Tuning a nanobody against a bacterial pterin dehydratase

The target is a putative pterin-4-alpha-carbinolamine dehydratase from bacteria.

Target sequence: MGKVQPLSRSEVDDALKGMKDWRLENDSLKAVFTFKDFKNAFDFMRKVAQIAEEMNHHPAWSNVYNKVTFALYTHDAGNKVSEKDVALARRVSGLLQAS

Starting nanobody, numbered sequentially along the chain: EVQLVESGGGVVQPGGSLRLSCAASGFTFSRAALYWYRQAAGIERELIASIFNDGYTYYVDSVKGRFTISRDNSENTMYLQMNSLRAEDTGLYYCARVEFKLVDRAKLVYEPFEYWGQGTLVTVSS

All structures and changes in binding described here are computational predictions, not experimental observations.

The first trial makes the replacement D54→W in CDR2, and the variant is predicted to bind more weakly than the starting nanobody. The aspartate forms a salt bridge with target R91. Tryptophan lies against target I51 and R91 but offers no negative charge, and the whole binder shifts, losing hydrogen bonds from CDR1 to target G94 and A98. Both the missing charge and the added bulk may contribute.

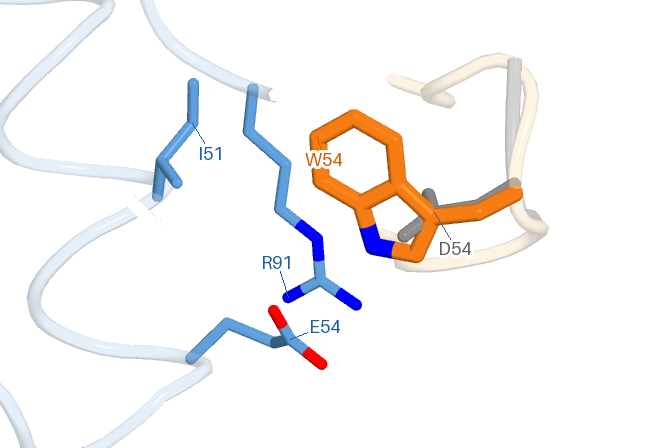
D54→W near target I51, E54 and R91, with the old binder laid onto the new pose, the old side chain gray, the new one orange and target residues blue. Each close-up shows one of several predicted models, with close polar atoms joined by dashes; the description keeps to bonds found in a majority of the models.

With F100→M in CDR3, predicted affinity is lower than for the parent sequence, meaning the best design so far. Phenylalanine nestles among target F35, F44, K47 and L95. Methionine keeps the backbone hydrogen bonds and reaches target L96, but loses F35 and K47. A flexible chain probably fills this largely hydrophobic site less well than a broad ring.

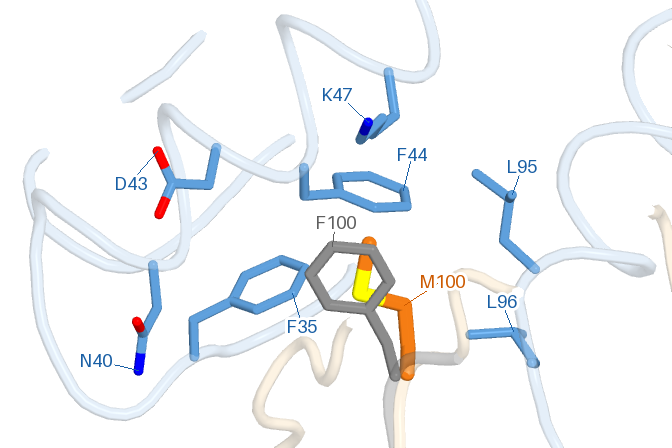
F100→M among target F35, F44, K47, L95 and L96.

P112→M, further along CDR3, is expected to help. Proline rests against target N40, whereas methionine hydrogen-bonds to it through the backbone and also touches target D43. Removing proline frees a backbone NH, which may explain the gain. Binder F100 also picks up target L96, although the CDR1 bonds to target G94 and A98 disappear. M112 is carried forward.

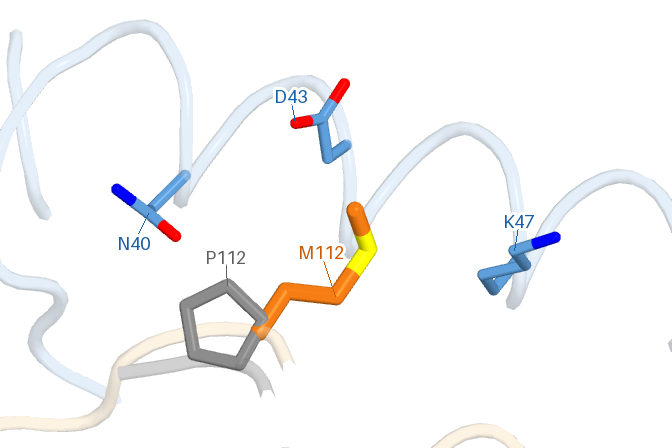
P112→M beside target N40, D43 and K47.

L102→N in CDR3 ranks about level with the new parent sequence and is not kept. Both residues bond through their backbone to target Q97. Asparagine gives up contact with target S99 for a hydrogen bond to the backbone of A98, apparently an even exchange at the target's tail.

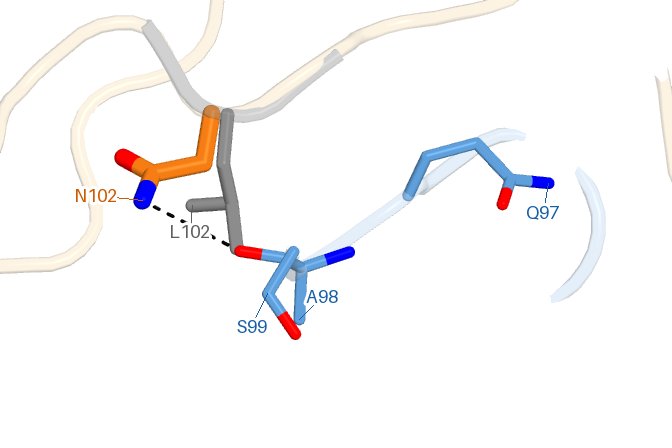
L102→N beside target Q97, A98 and S99.

The replacement M112→H leaves predicted affinity about the same, so methionine stays. Histidine preserves the backbone bond to target N40 and adds a hydrogen bond to target D43, while binder F100 loses touch with target K47. The tie suggests that what these residues share, including a backbone NH, matters more than their differences.

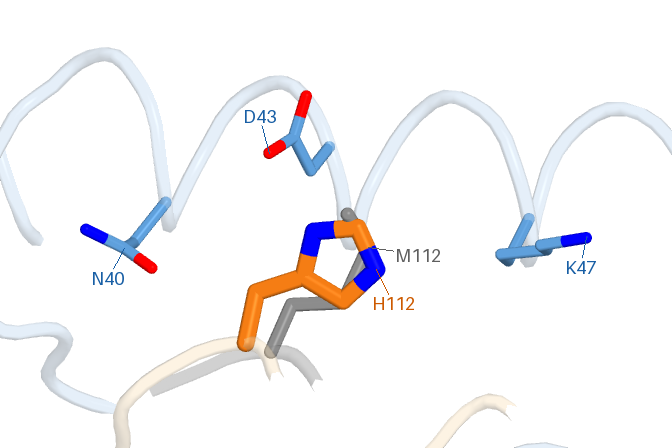
M112→H beside target N40, D43 and K47.

With E99→Q in CDR3, the nanobody is predicted to bind more tightly. Either residue only grazes target L95 and Q97, and the new contact is elsewhere, between binder L47 and target Q50. Removing a negative charge may be favorable here, but the local contacts do not explain the result. Q99 joins the parent sequence.

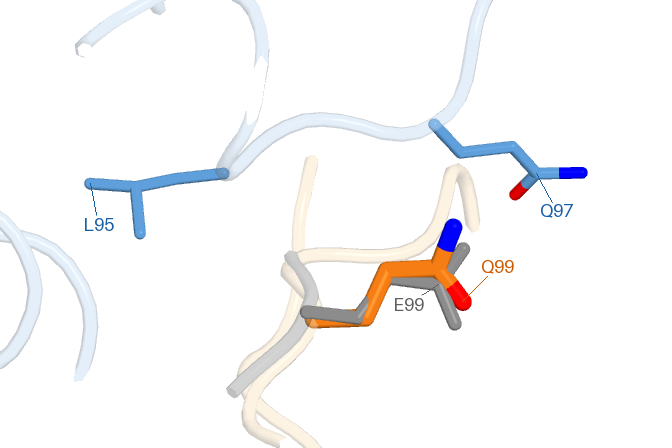
E99→Q near target L95 and Q97.

Y110→Q in CDR3 is predicted to bind far worse. Glutamine retains the backbone bonds to target T34 and K36 and still touches F35 and L96, but tyrosine's hydrogen bond to the target Q97 backbone is gone. Binder F100 and L102 lose their bonds to Q97 too. The aromatic ring plausibly both covers hydrophobic surface and braces the surrounding loop.

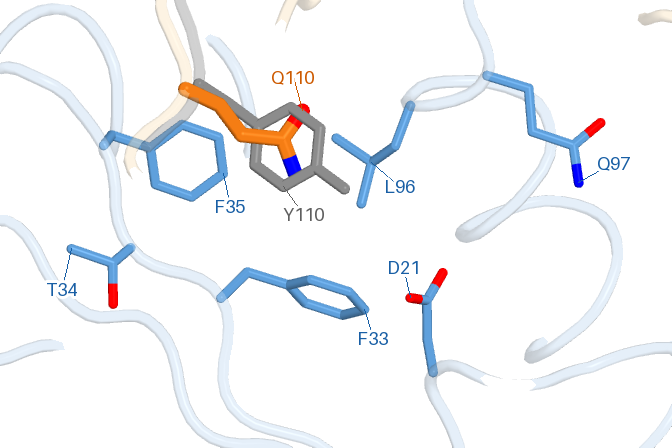
Y110→Q among target T34, F35, L96 and Q97.

R105→Q, also in CDR3, makes little difference to predicted binding and is set aside. Arginine hydrogen-bonds to the backbone of target S99, while glutamine has no lasting contact with the target. That bond to the very end of the chain seems dispensable.

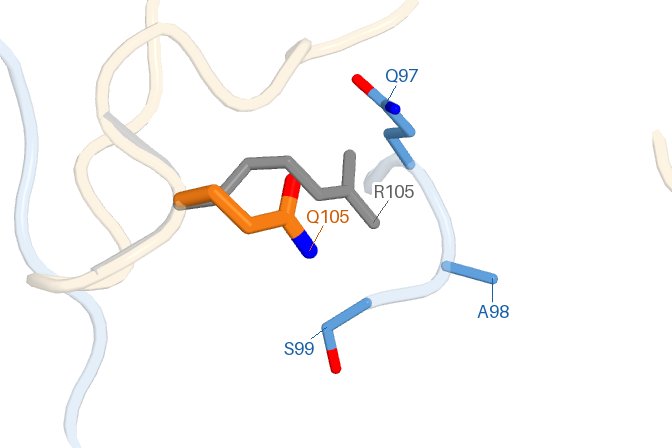
R105→Q near target Q97, A98 and S99.

After Q99→L, the design ranks about the same, and glutamine remains. Leucine makes fuller contact with target Q97, but binder Y110 loses its hydrogen bond to that residue. Two uncharged side chains performing alike fits the idea that the earlier gain came from removing glutamate's charge.

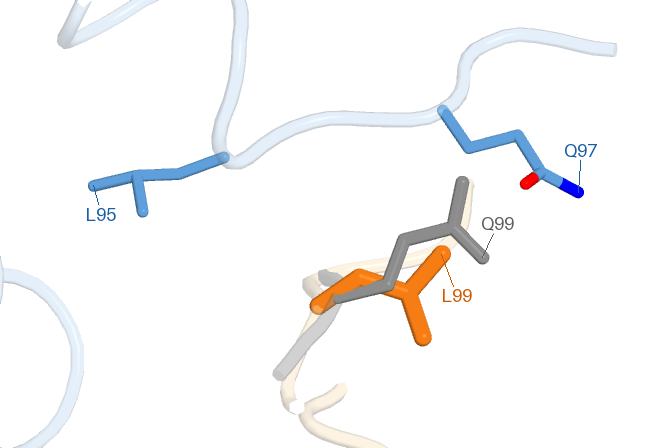
Q99→L near target L95 and Q97.

F100→V is expected to hurt. Valine still touches target F35, F44, L95 and L96, but no longer reaches K47, and binder positions 100, 102 and 110 all lose hydrogen bonds to target Q97. Taken with the methionine trial, this suggests that hydrophobicity alone is not enough and that the site favors a large, flat ring.

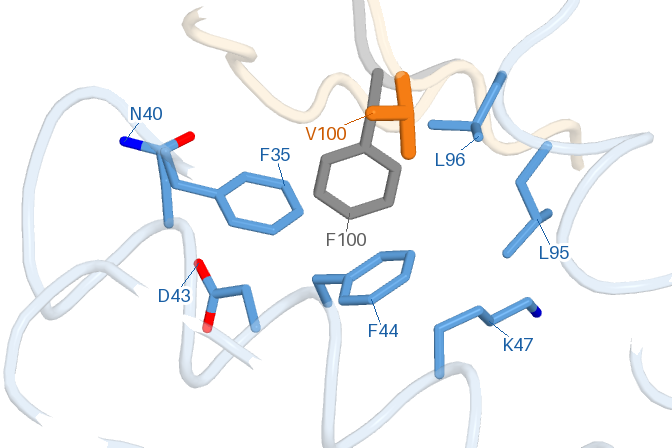
F100→V among target F35, F44, K47, L95 and L96.

Predicted affinity is essentially unchanged by L102→Y, so leucine stays. Tyrosine keeps the backbone bond to target Q97 and the contact with S99, and also leans against Q97. Covering more of the target's tail appears to bring little benefit.

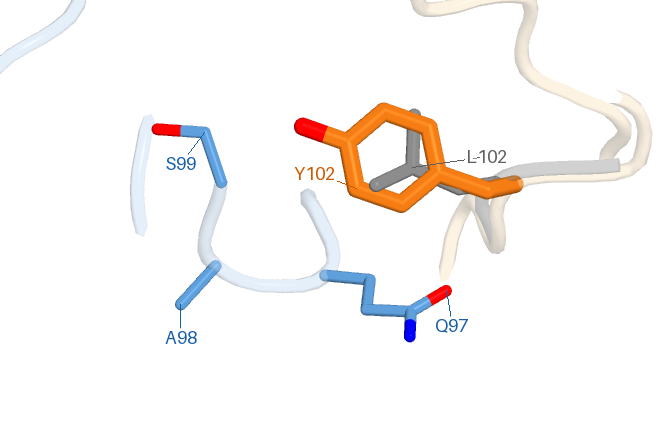
L102→Y beside target Q97, A98 and S99.

V109→T in CDR3 is predicted to bind about as well as the parent sequence and is not adopted. Valine touches target F35 and K36, while the similarly shaped threonine touches T34 and F35. This position along the target's strand and adjoining loop seems to tolerate a hydroxyl without profiting from it.

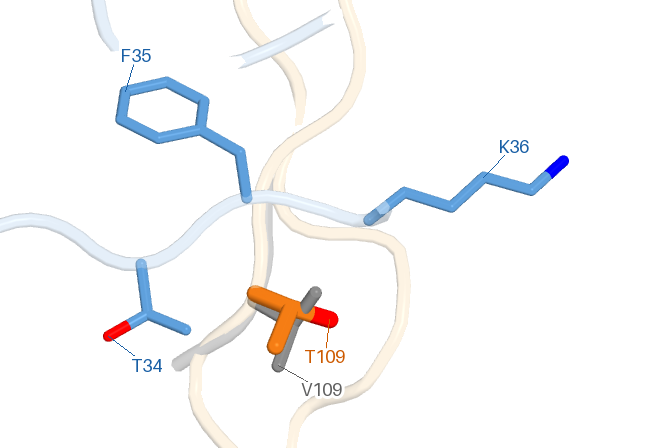
V109→T beside target T34, F35 and K36.

E111→Q in CDR3 is expected neither to help nor to hurt, and glutamate is retained. Glutamine gives up the salt bridge with target K36 but still lies against that lysine. The charge pair may be worth little, as is common where water competes for both partners.

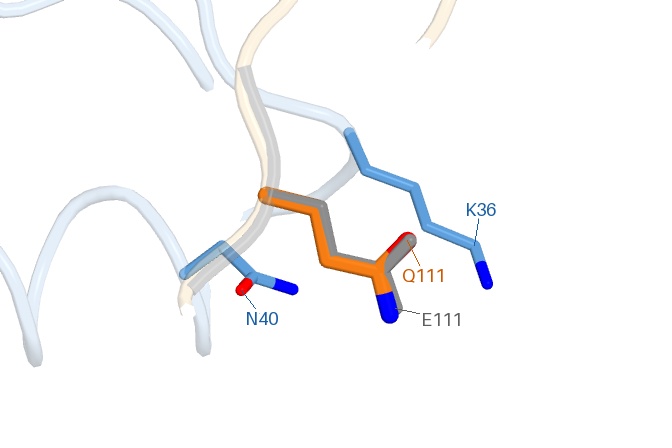
E111→Q near target K36 and N40.

At the same position, E111→W ranks far lower. Tryptophan also touches target K36 without a salt bridge, but the glutamine trial argues against charge loss as the cause. More likely its bulk disturbs CDR3: binder F100 loses target K47, and binder L102 loses its hold on target Q97 and S99.

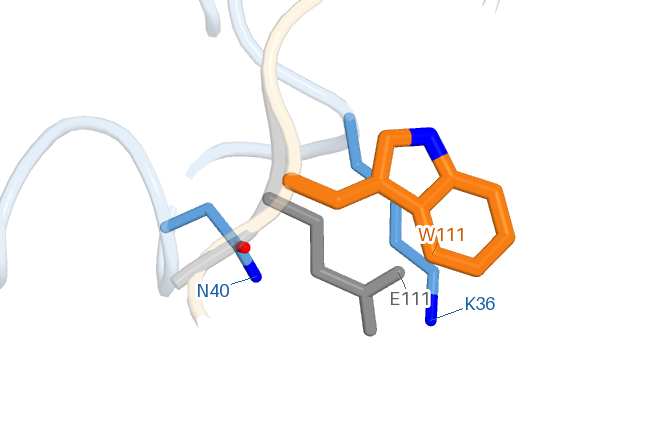
E111→W near target K36 and N40.

With L102→P, the nanobody is predicted to bind more weakly. Proline touches target Q97 but loses the backbone bond to it and the contact with S99, and binder Y110 also loses its bond to Q97. Leucine, asparagine and tyrosine all keep the backbone bond at 102, so proline's missing NH and restricted geometry are the likely problem.

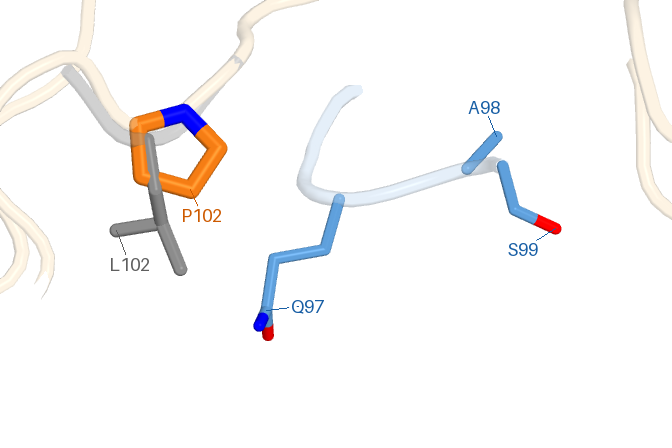
L102→P beside target Q97, A98 and S99.

Y56→F in CDR2 leaves predicted binding about where it was and is not carried forward. Without the hydroxyl, the hydrogen bond to the target E54 backbone disappears. The ring still meets target E54, M55 and R91 and adds I51 as neighboring contacts rearrange, which suggests that the ring does most of the work.

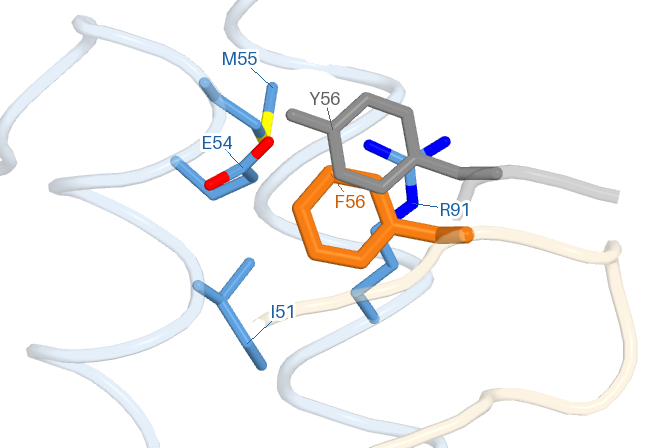
Y56→F among target I51, E54, M55 and R91.

F52→L in CDR2 is predicted to bind better. Leucine keeps contact with target I51 and R91 but releases E54, as do binder S50 and Y58, and binder F100 loses its backbone bond to target L95. In exchange, Y58 meets target Q50, binder Y35 rests against target K47, and framework Y37 hydrogen-bonds to that lysine. The smaller side chain may let this face settle better against the target helix, though some of these shifts also accompany Y56→F without benefit. L52 enters the parent sequence.

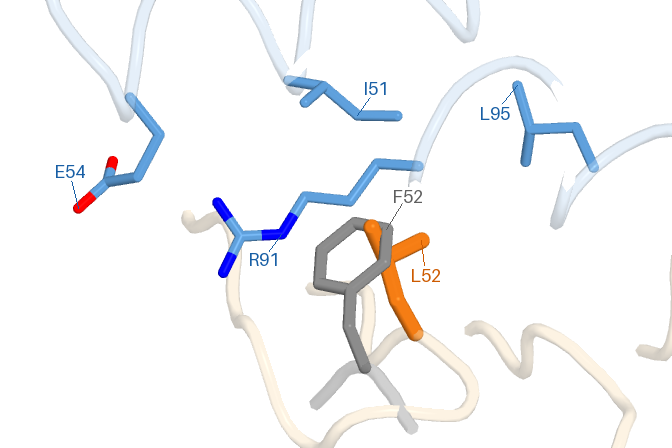
F52→L among target I51, E54, R91 and L95.

Y110→F ranks about the same as that parent sequence, so tyrosine stays. Both residues make backbone bonds to target T34 and K36 and sit against F35 and L96. In this background the hydroxyl looks unnecessary, and the contrast with glutamine points to the ring as the important feature.

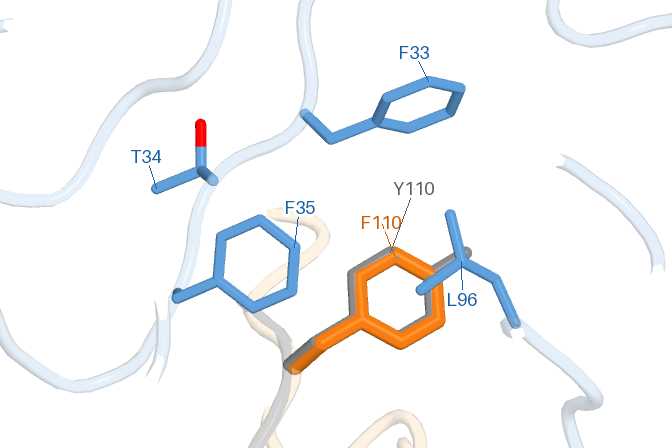
Y110→F among target F33, T34, F35 and L96.

The best design overall combines F52→L, E99→Q and P112→M, and its predicted affinity is far higher than that of the starting nanobody.

Final sequence: EVQLVESGGGVVQPGGSLRLSCAASGFTFSRAALYWYRQAAGIERELIASILNDGYTYYVDSVKGRFTISRDNSENTMYLQMNSLRAEDTGLYYCARVQFKLVDRAKLVYEMFEYWGQGTLVTVSS

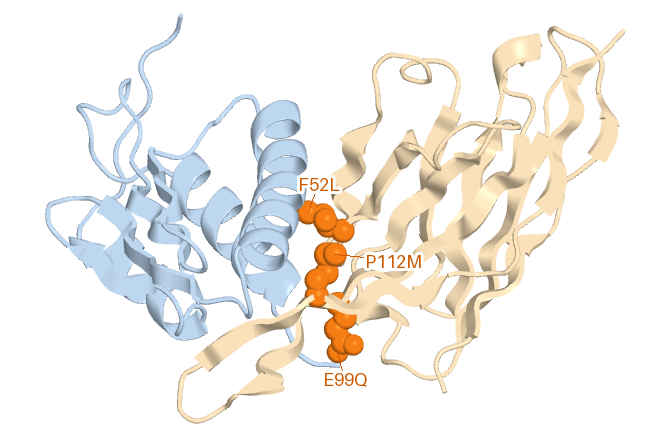
The final complex, with the target pale blue, the binder pale orange and the side chains that differ from the start as orange spheres.

Against this target, the predictions favor a CDR3 anchored by aromatic rings. Binder position 100 prefers phenylalanine against target F35, F44, K47, L95 and L96. Position 110 takes tyrosine or phenylalanine against target F35 and L96, with its backbone paired to T34 and K36. Around these anchors, the binder does best with an uncharged residue at 99, such as glutamine or leucine, and with methionine or histidine at 112, where the backbone can bond to target N40.

In CDR2, the predictions favor leucine at 52 against target I51 and R91 and aspartate at 54 paired with R91, while either tyrosine or phenylalanine serves at 56. Binder positions 105 and 109 accept the polar replacements tried, 111 accepts glutamine, and 102 tolerates quite different side chains. The choices predicted to hurt are proline at 102 or 112, bulky tryptophan at 54 or 111, and giving up the aromatic ring at 100 or 110.